A minibinder against a Lokiarchaeota GTP-binding protein

The starting design was a 65-residue helical minibinder that lay with its first and third helices against a GTP-binding protein from a Candidatus Lokiarchaeota archaeon. All structures and outcomes here were computed by prediction, and none was measured at the bench.

Target sequence: MEIKTPKIDLTFKMCIFGDSHVGKSTLINRYITAKFDHDLKSTLGAAILMKFIETETTRITLQIWDFGGENRFTSLLPSYAQGSSAAIFMCDISNHDSITNIDKWFLKFNEGLNNRDPKFPLIIVGGKLDLEEQRSFNKKDIETIFTVRKEFDYLECSSKTGENVNLLFKTIVDKVLIYRKIKPSIR

Starting binder sequence: MSEFEEIAKEAREFQEKHNIDAEELLEELEKAVREGNKKEFHKTFSKLHEELSMKLKKQKLREEQ

Computed backbone of the complex, before any changes:
Amino acid sequence: MEIKTPKIDLTFKMCIFGDSHVGKSTLINRYITAKFDHDLKSTLGAAILMKFIETETTRITLQIWDFGGENRFTSLLPSYAQGSSAAIFMCDISNHDSITNIDKWFLKFNEGLNNRDPKFPLIIVGGKLDLEEQRSFNKKDIETIFTVRKEFDYLECSSKTGENVNLLFKTIVDKVLIYRKIKPSIR
Amino acid sequence: MSEFEEIAKEAREFQEKHNIDAEELLEELEKAVREGNKKEFHKTFSKLHEELSMKLKKQKLREEQ
């Protein structure tokens, strides 16, 4: 049952942002079956959700800040970036307009970072993979327009089918662990 | 800094609407607004948002009992 060696307790703050209607809240809800507080999000611009992850060496409290994406809350993105361990930019593969502002999003997020390291954990997520027949871009198109960061991970997922949702969060959690020089867990 | 003034006002209204006590952080936020201190505003607002979220969740659990 219990391992004799105490595990390291960590809290990772992660911000998910991107244009409205790309499916950010649906993605998070698929990963964390949790109740959103709509009043908090609509009034203050973000919802905060918690997930607990345990590895062989680490207990992780994953704090996910779901940024609402509405224009009036853009000025608050630096607030949500405070103390973040990772950034997740979500776009919609069926809607090319959803990637056109990627630089603006990351520049605004970066205004709030205490750490300006070009290796800061981030991932670009192409949502709505179930709409493959309506695809309007691929990673190469993102590489063309995203100038804030030369190298980045890119994954596609579907909140509708669940495809790659767990893989997405495992990938970004592992990137944070590696960035902090903590051994990633297979499980 | 009128946008941040409106945000601070909405945060105070949220505290009143839900009967949640985050007065210390709200006063710090309002001070940052008056002083035009954007760095302090963002730092304080992040803490305030987290505190409001936590206390609202606790309040709703008590109301369901």

Binder helix 1 ran past target Ser75, Leu76 and Arg72 to Asp39, Leu40 and Thr43. Helix 3 crossed a hydrophobic patch formed by target Leu40, Leu44, Ile48, Trp65, Leu76 and Tyr80, with polar contacts on either side. A script chose the mutations, and each variant was built from and compared with the incumbent, the best design up to that point. Mutated positions below are always the binder's, and the partners they touch are the target's.

Trial 1 was p.Phe4Val/p.Phe14Trp, both in helix 1. Phe4 had grazed target Ser75, while Phe14 had rested against Asp39, Leu40 and Thr43. Against the incumbent, predicted binding was far weaker. The variant could not be placed reliably. Tryptophan may have been too bulky at 14, though valine could also have weakened the helix.

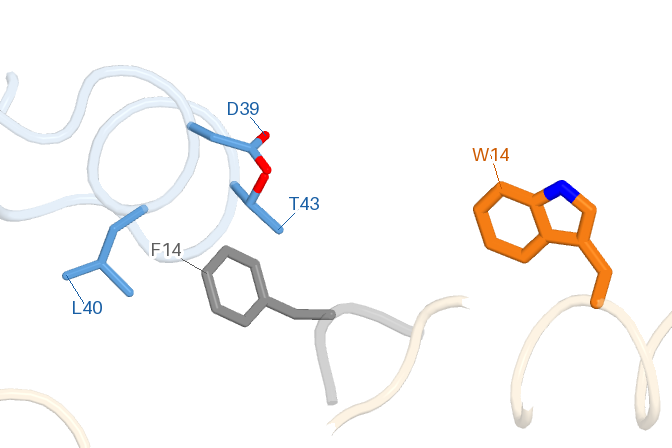
Close-up of p.Phe14Trp, laid onto the earlier design's pose beside target Asp39, Leu40 and Thr43, with the old side chain gray, the new one orange and target residues blue. The close-ups each come from a single predicted structure, whose polar contacts are dashed; the text counts only contacts that most of the models share.

Trial 2 made p.Phe41Val/p.His49Trp in helix 3. Phe41 had touched target Leu76. His49 had sat among Leu40, Leu44, Ala46, Ile48, Trp65 and Tyr80, hydrogen bonding to the Ala46 backbone. With these mutations, modelled binding appeared greatly diminished. No dependable pose emerged. The enclosed site at 49 may have lacked room for an indole, and the smaller Val41 may have contributed.

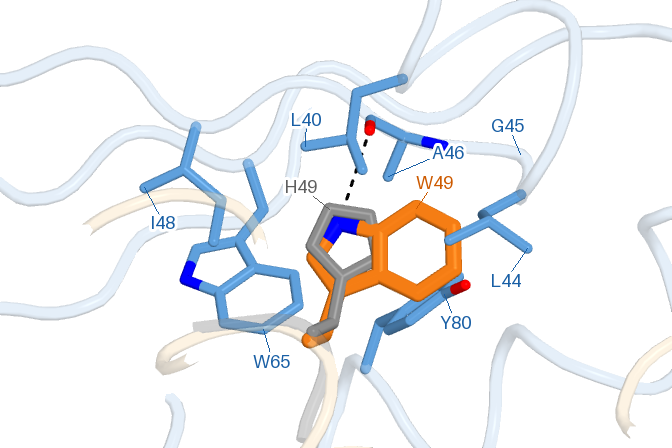
Close-up of p.His49Trp among target Leu40, Leu44, Ala46, Ile48, Trp65 and Tyr80.

Trial 3 introduced p.Ser46Pro/p.Glu50Asp in the middle of helix 3. Ser46 had hydrogen bonded to target Lys13 and the Ser79 backbone and touched Gln82. Glu50 had hydrogen bonded to Gln63 and lain against Trp65. The variant was predicted to bind less tightly than the incumbent. Pro46 merely leaned on Ser79, and Asp50 only brushed Ile48 and Gln63. Proline cannot donate hydrogen bonds and strains a helix, while aspartate has less reach than glutamate, so either could explain the loss.

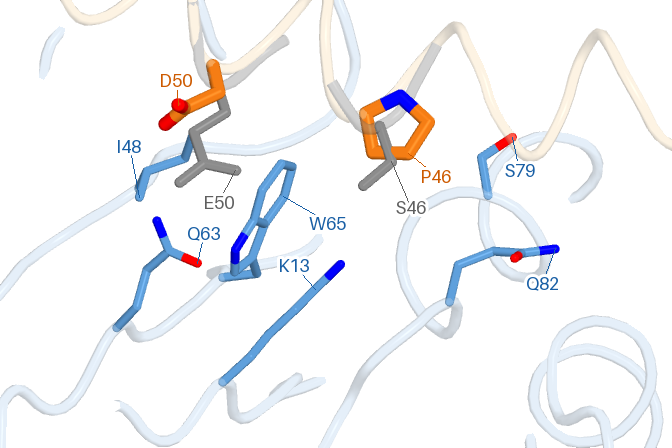
Close-up of p.Ser46Pro/p.Glu50Asp near target Lys13, Gln63, Trp65, Ser79 and Gln82.

Trial 4 modelled p.Phe4Asn/p.Ser46His, replacing the phenylalanine near target Ser75 and the serine bonded to Lys13 and Ser79. The pair was predicted to impair binding severely. The binder's position became uncertain. Histidine may have crowded a space suited to serine, but Phe4 had also been lost in trial 1 and may have mattered to the binder's fold.

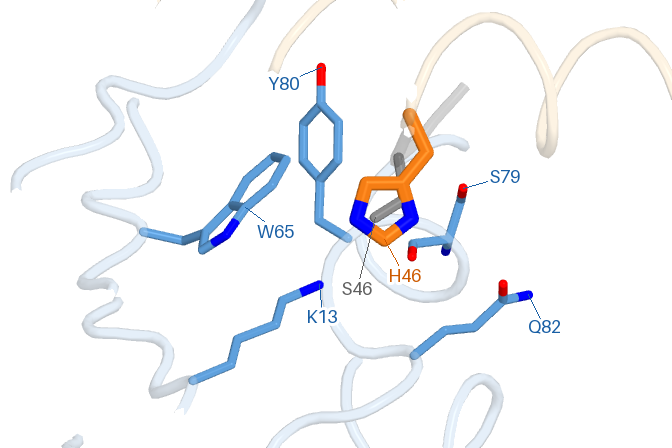
Close-up of p.Ser46His with target Lys13, Trp65, Ser79, Tyr80 and Gln82.

Trial 5 tested p.Ser53Leu/p.Leu56Ala, farther along helix 3. Ser53 had been in slight contact with target Leu40 and Ile48, and Leu56 had rested on Asp37. Relative to the incumbent, computed binding was weaker. Leu53 reached Asp37, Leu40 and Ile48, whereas Ala56 hardly met Asp37. The added contact at 53 perhaps failed to repay the loss at 56, or was itself a poor fit.

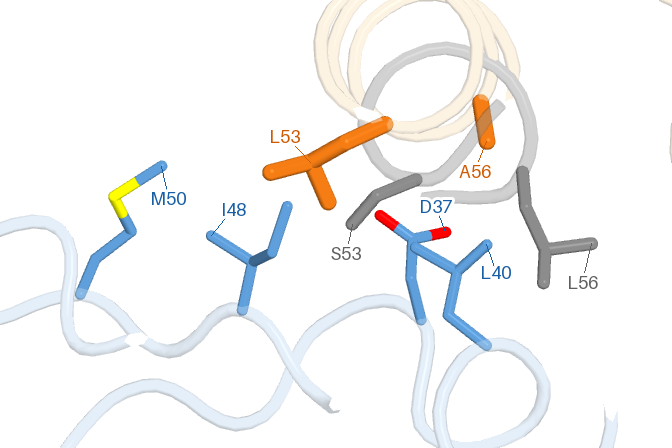
Close-up of p.Ser53Leu/p.Leu56Ala beside target Asp37, Leu40, Ile48 and Met50.

Trial 6 combined p.His42Asn/p.Leu56Arg. His42, early in helix 3, had lain against target Pro78, Ser79 and Gln82, hydrogen bonding to both the side chain and backbone of Ser79. Leu56 had contacted Asp37. In their presence, predicted binding fell sharply. No trustworthy pose was found, although arginine could in principle have paired with Asp37. Asparagine may have been unable to reproduce the ring's combination of shape and hydrogen bonding.

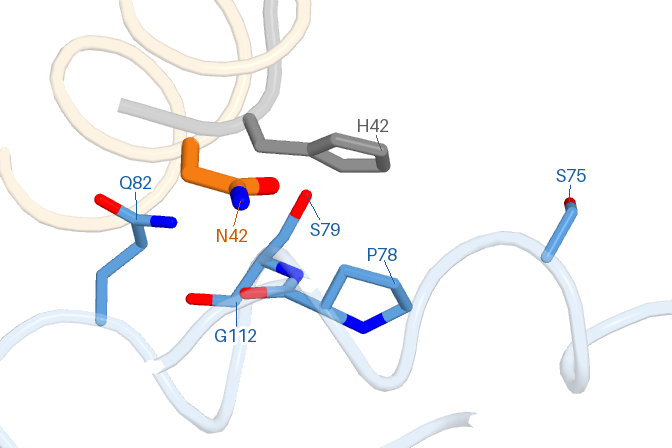
Close-up of p.His42Asn, laid onto the earlier design's pose, with target Ser75, Pro78, Ser79 and Gln82.

Trial 7 was p.Glu28Lys/p.Ser46Tyr. Glu28, in helix 2, had no lasting contact with the target, while Ser46 had engaged Lys13, Ser79 and Gln82. The modelled complex was less tight than the incumbent's. Its arrangement was again uncertain. With proline, histidine and tyrosine all appearing in poorer variants, position 46 seemed to suit a small hydrogen bond donor, though it was never changed alone.

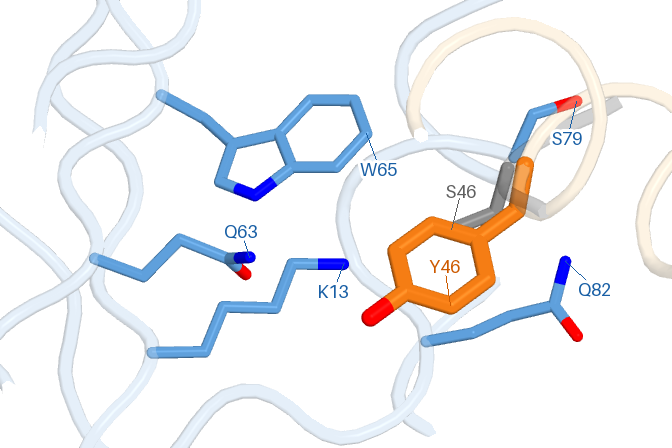
Close-up of p.Ser46Tyr near target Lys13, Gln63, Trp65, Ser79 and Gln82.

Trial 8 modelled p.Phe45Asp/p.Ser53Thr. Phe45, in helix 3, had nestled among target Leu44, Leu76, Ser79 and Tyr80, and Ser53 had skimmed Leu40 and Ile48. The mutations were predicted to harm binding greatly. The binder found no convincing placement. The likelier cause was Asp45, since burying a carboxylate against leucines strips away its water without supplying a countercharge.

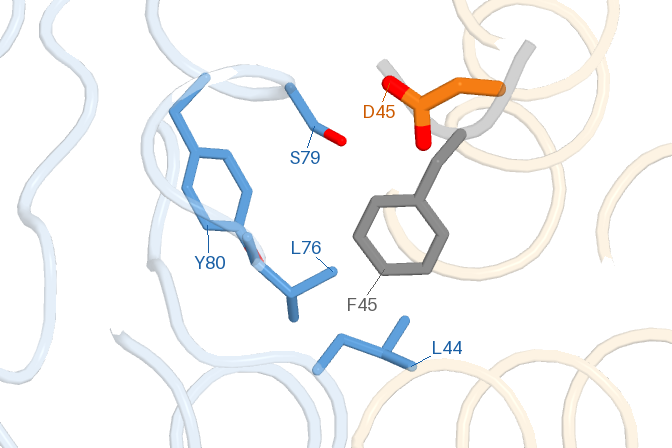
Close-up of p.Phe45Asp, laid onto the earlier design's pose, with target Leu44, Leu76, Ser79 and Tyr80.

Trial 9 made p.His49Phe/p.Glu64Gln. His49 had occupied the hydrophobic patch and bonded to the target's Ala46 backbone, while Glu64, in the binder's tail, had no regular partner. Compared with the incumbent, predicted binding was stronger, and both mutations were carried forward. Phe49 kept the same neighbours without the hydrogen bond, and Gln64 only grazed target Lys35. Binder Glu50 gained contact with Ile48, while binder Ser46 lost its bond to Lys13. A nonpolar single ring probably suited the site better than polar histidine or bulky tryptophan.

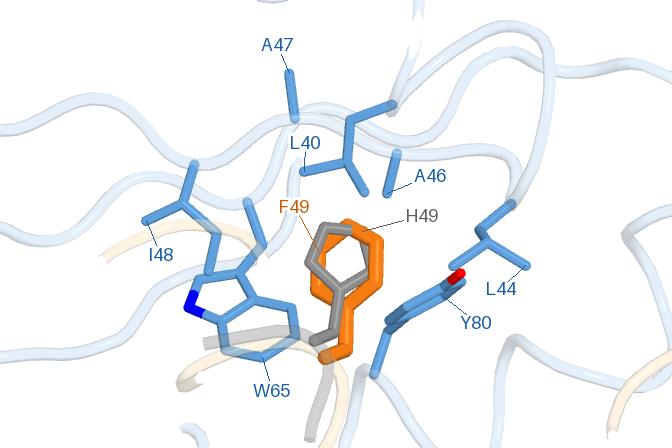
Close-up of p.His49Phe among target Leu40, Leu44, Ala46, Ile48, Trp65 and Tyr80.

Trial 10 introduced p.His42Phe/p.Phe45Trp. His42 had touched target Pro78 and bonded to Ser79, and Phe45 had contacted Leu44, Leu76, Ser79 and Tyr80. With this pair, computed binding appeared much reduced. Phe42 still met Pro78 and Ser79 but hydrogen bonded only through its backbone. Trp45 kept the old neighbours and added a bond to Tyr80, while binder Ser46 lost touch with Gln82. The missing histidine bonds or extra bulk at 45 may have outweighed that addition.

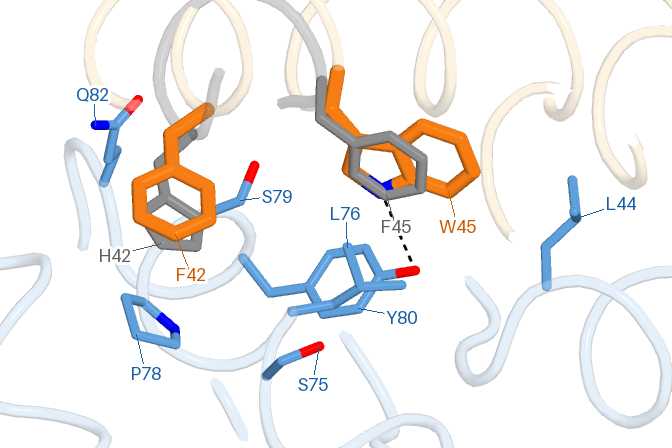
Close-up of p.His42Phe/p.Phe45Trp with target Leu44, Leu76, Pro78, Ser79 and Tyr80.

Trial 11 tested p.Lys43Arg/p.Phe49His. Lys43, in helix 3, had only brushed target Gln82, whereas Phe49 had filled the site beside Trp65 and Tyr80. The variant was expected to bind less tightly than the incumbent. Arg43 stayed marginal, and His49 hydrogen bonded to Tyr80 and the Ala46 backbone. Because Gln64 remained, this near reversal pointed to Phe49 as the source of the gain in trial 9, and suggested that those bonds did not repay burying a polar ring.

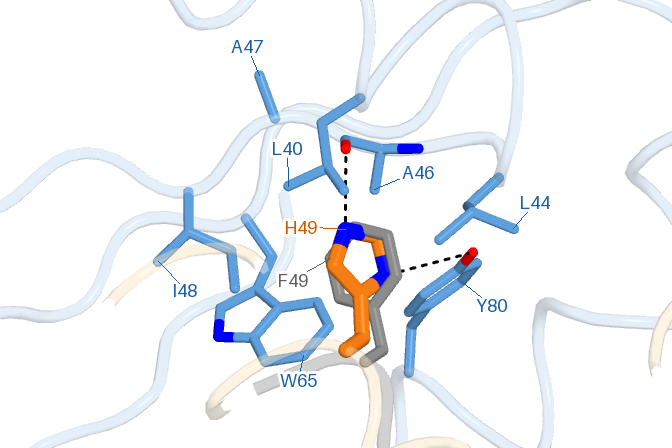
Close-up of p.Phe49His among target Leu40, Leu44, Ala46, Ile48, Trp65 and Tyr80.

Trial 12 modelled p.His42Leu/p.Gln64Tyr, replacing the histidine at target Pro78 and Ser79 and the tail residue near Lys35. It appeared to impair predicted binding heavily. Leu42 touched Ser79 and bonded through its backbone to Ser79 and Gln82, but left Pro78. Tyr64 found no consistent partner. Since the tail had contributed little contact, losing the histidine side chain was the more plausible cause.

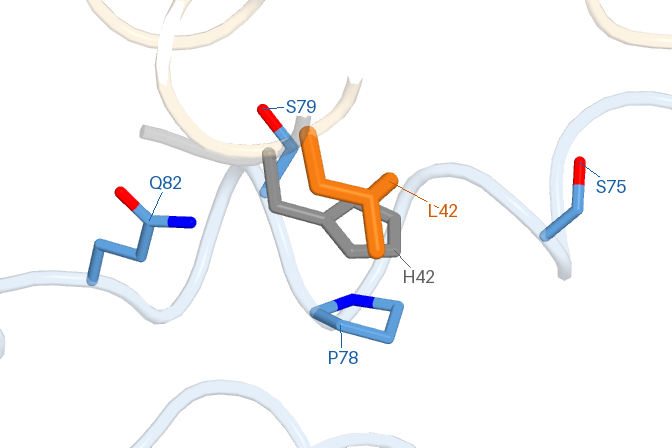
Close-up of p.His42Leu beside target Ser75, Pro78, Ser79 and Gln82.

Trial 13 was p.Lys43Tyr/p.Lys60Val. Lys43 had skimmed target Gln82, and Lys60, late in helix 3, had formed a salt bridge with Asp37. Predicted binding was about equivalent to that of the incumbent, which was retained. Tyr43 remained peripheral and Val60 lost contact. The salt bridge was probably worth little, as is common where water competes for charges at an interface's edge.

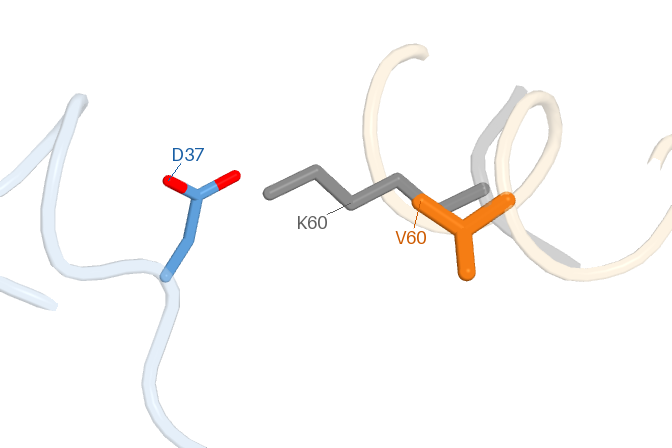
Close-up of p.Lys60Val and target Asp37.

Trial 14 combined p.Glu10Arg/p.Phe14Leu in helix 1. Glu10, salt bridged to target Arg72 at the start, now only brushed it, Thr43 and Leu44. Phe14 had rested on Asp39, Leu40 and Thr43. With these mutations, modelled binding appeared enhanced, and the variant became the incumbent. Arg10 lay against Thr43, and Leu14 contacted Leu40 and Thr43. A smaller side chain may have seated better at 14, consistent with the tryptophan result. The contacts did not fully explain the gain, as Arg10 also put a positive charge near Arg72.

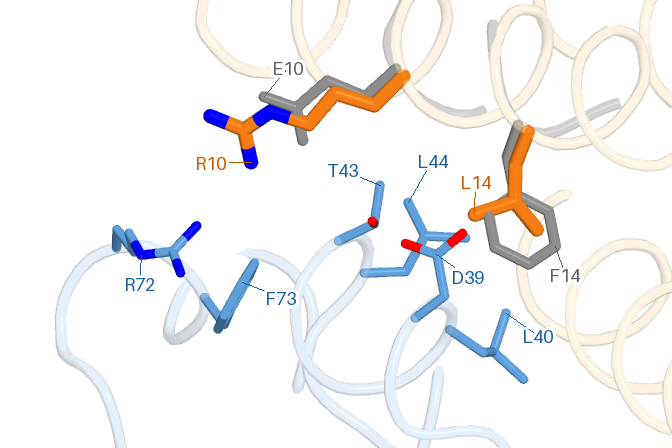
Close-up of p.Glu10Arg/p.Phe14Leu with target Asp39, Leu40, Thr43, Leu44 and Arg72.

Trial 15 made p.Phe45Met/p.Leu52Met in helix 3. Phe45 had sat against target Leu44, Leu76, Ser79 and Tyr80, and Leu52 had lightly touched Leu40 and Leu44. The complex was predicted to be tighter than the incumbent's, and both mutations were kept. Met45 retained the same partners, while Met52 made no persistent contact. Flexible, nonpolar methionine may have fitted at 45 better than rigid rings or charged aspartate, though an indirect effect of Met52 remained possible.

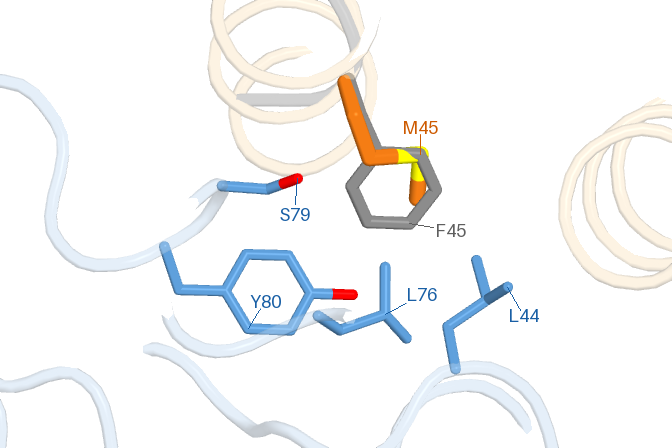
Close-up of p.Phe45Met among target Leu44, Leu76, Ser79 and Tyr80.

Trial 16 modelled p.His42Ile/p.Glu50Asn. His42 had touched target Pro78 and Gln82 and bonded to Ser79, while Glu50 had lain along Ile48 and Trp65 and bonded to Gln63. The pair was predicted to weaken binding drastically. The binder shifted, bringing Ile42 against Trp65, Ser79 and Tyr80 and leaving Asn50 without a partner. Binder Met45 lost Leu76 and Ser79, and binder Leu14 lost a contact with Leu44. The original polar residues had probably helped hold helix 3 in register.

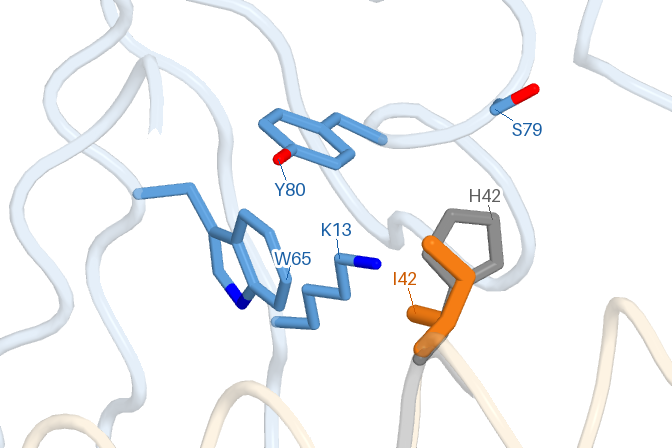
Close-up of p.His42Ile, with the old binder laid onto the new pose, near target Lys13, Trp65, Ser79 and Tyr80.

The best design overall came from trial 15 and carried p.Glu10Arg/p.Phe14Leu/p.Phe45Met/p.His49Phe/p.Leu52Met/p.Glu64Gln. It was predicted to bind far better than the starting design, with a confidently modelled interface in which binder Arg10 also hydrogen bonded to the backbone of target Thr43.

Final binder sequence: MSEFEEIAKRARELQEKHNIDAEELLEELEKAVREGNKKEFHKTMSKLFEEMSMKLKKQKLREQQ

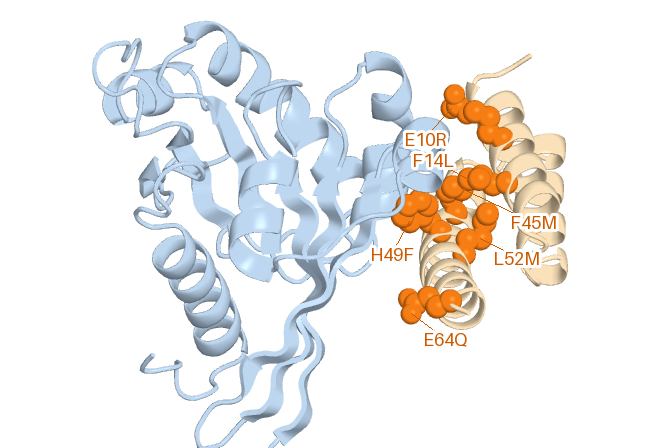
The whole final complex, with the target pale blue, the binder pale orange and side chains that differ from the start shown as orange spheres.

Although mutations always came in pairs, the predictions favored a consistent pattern. The target's hydrophobic patch suited moderately sized nonpolar binder residues: phenylalanine at 49 against Leu44, Ile48, Trp65 and Tyr80, methionine at 45 against Leu76, and leucine at 14 against Leu40 and Thr43. Around it, they favored binder His42 and a small Ser46 bonding to target Ser79, and a long Glu50 reaching Gln63. Arginine was accepted at binder position 10, while the lysines at 43 and 60 seemed dispensable. The changes to avoid, on these predictions, were tryptophan at 14, 45 or 49, a buried charge at 45, proline or a large ring at 46, a shorter side chain at 50, and any of the tested replacements for His42.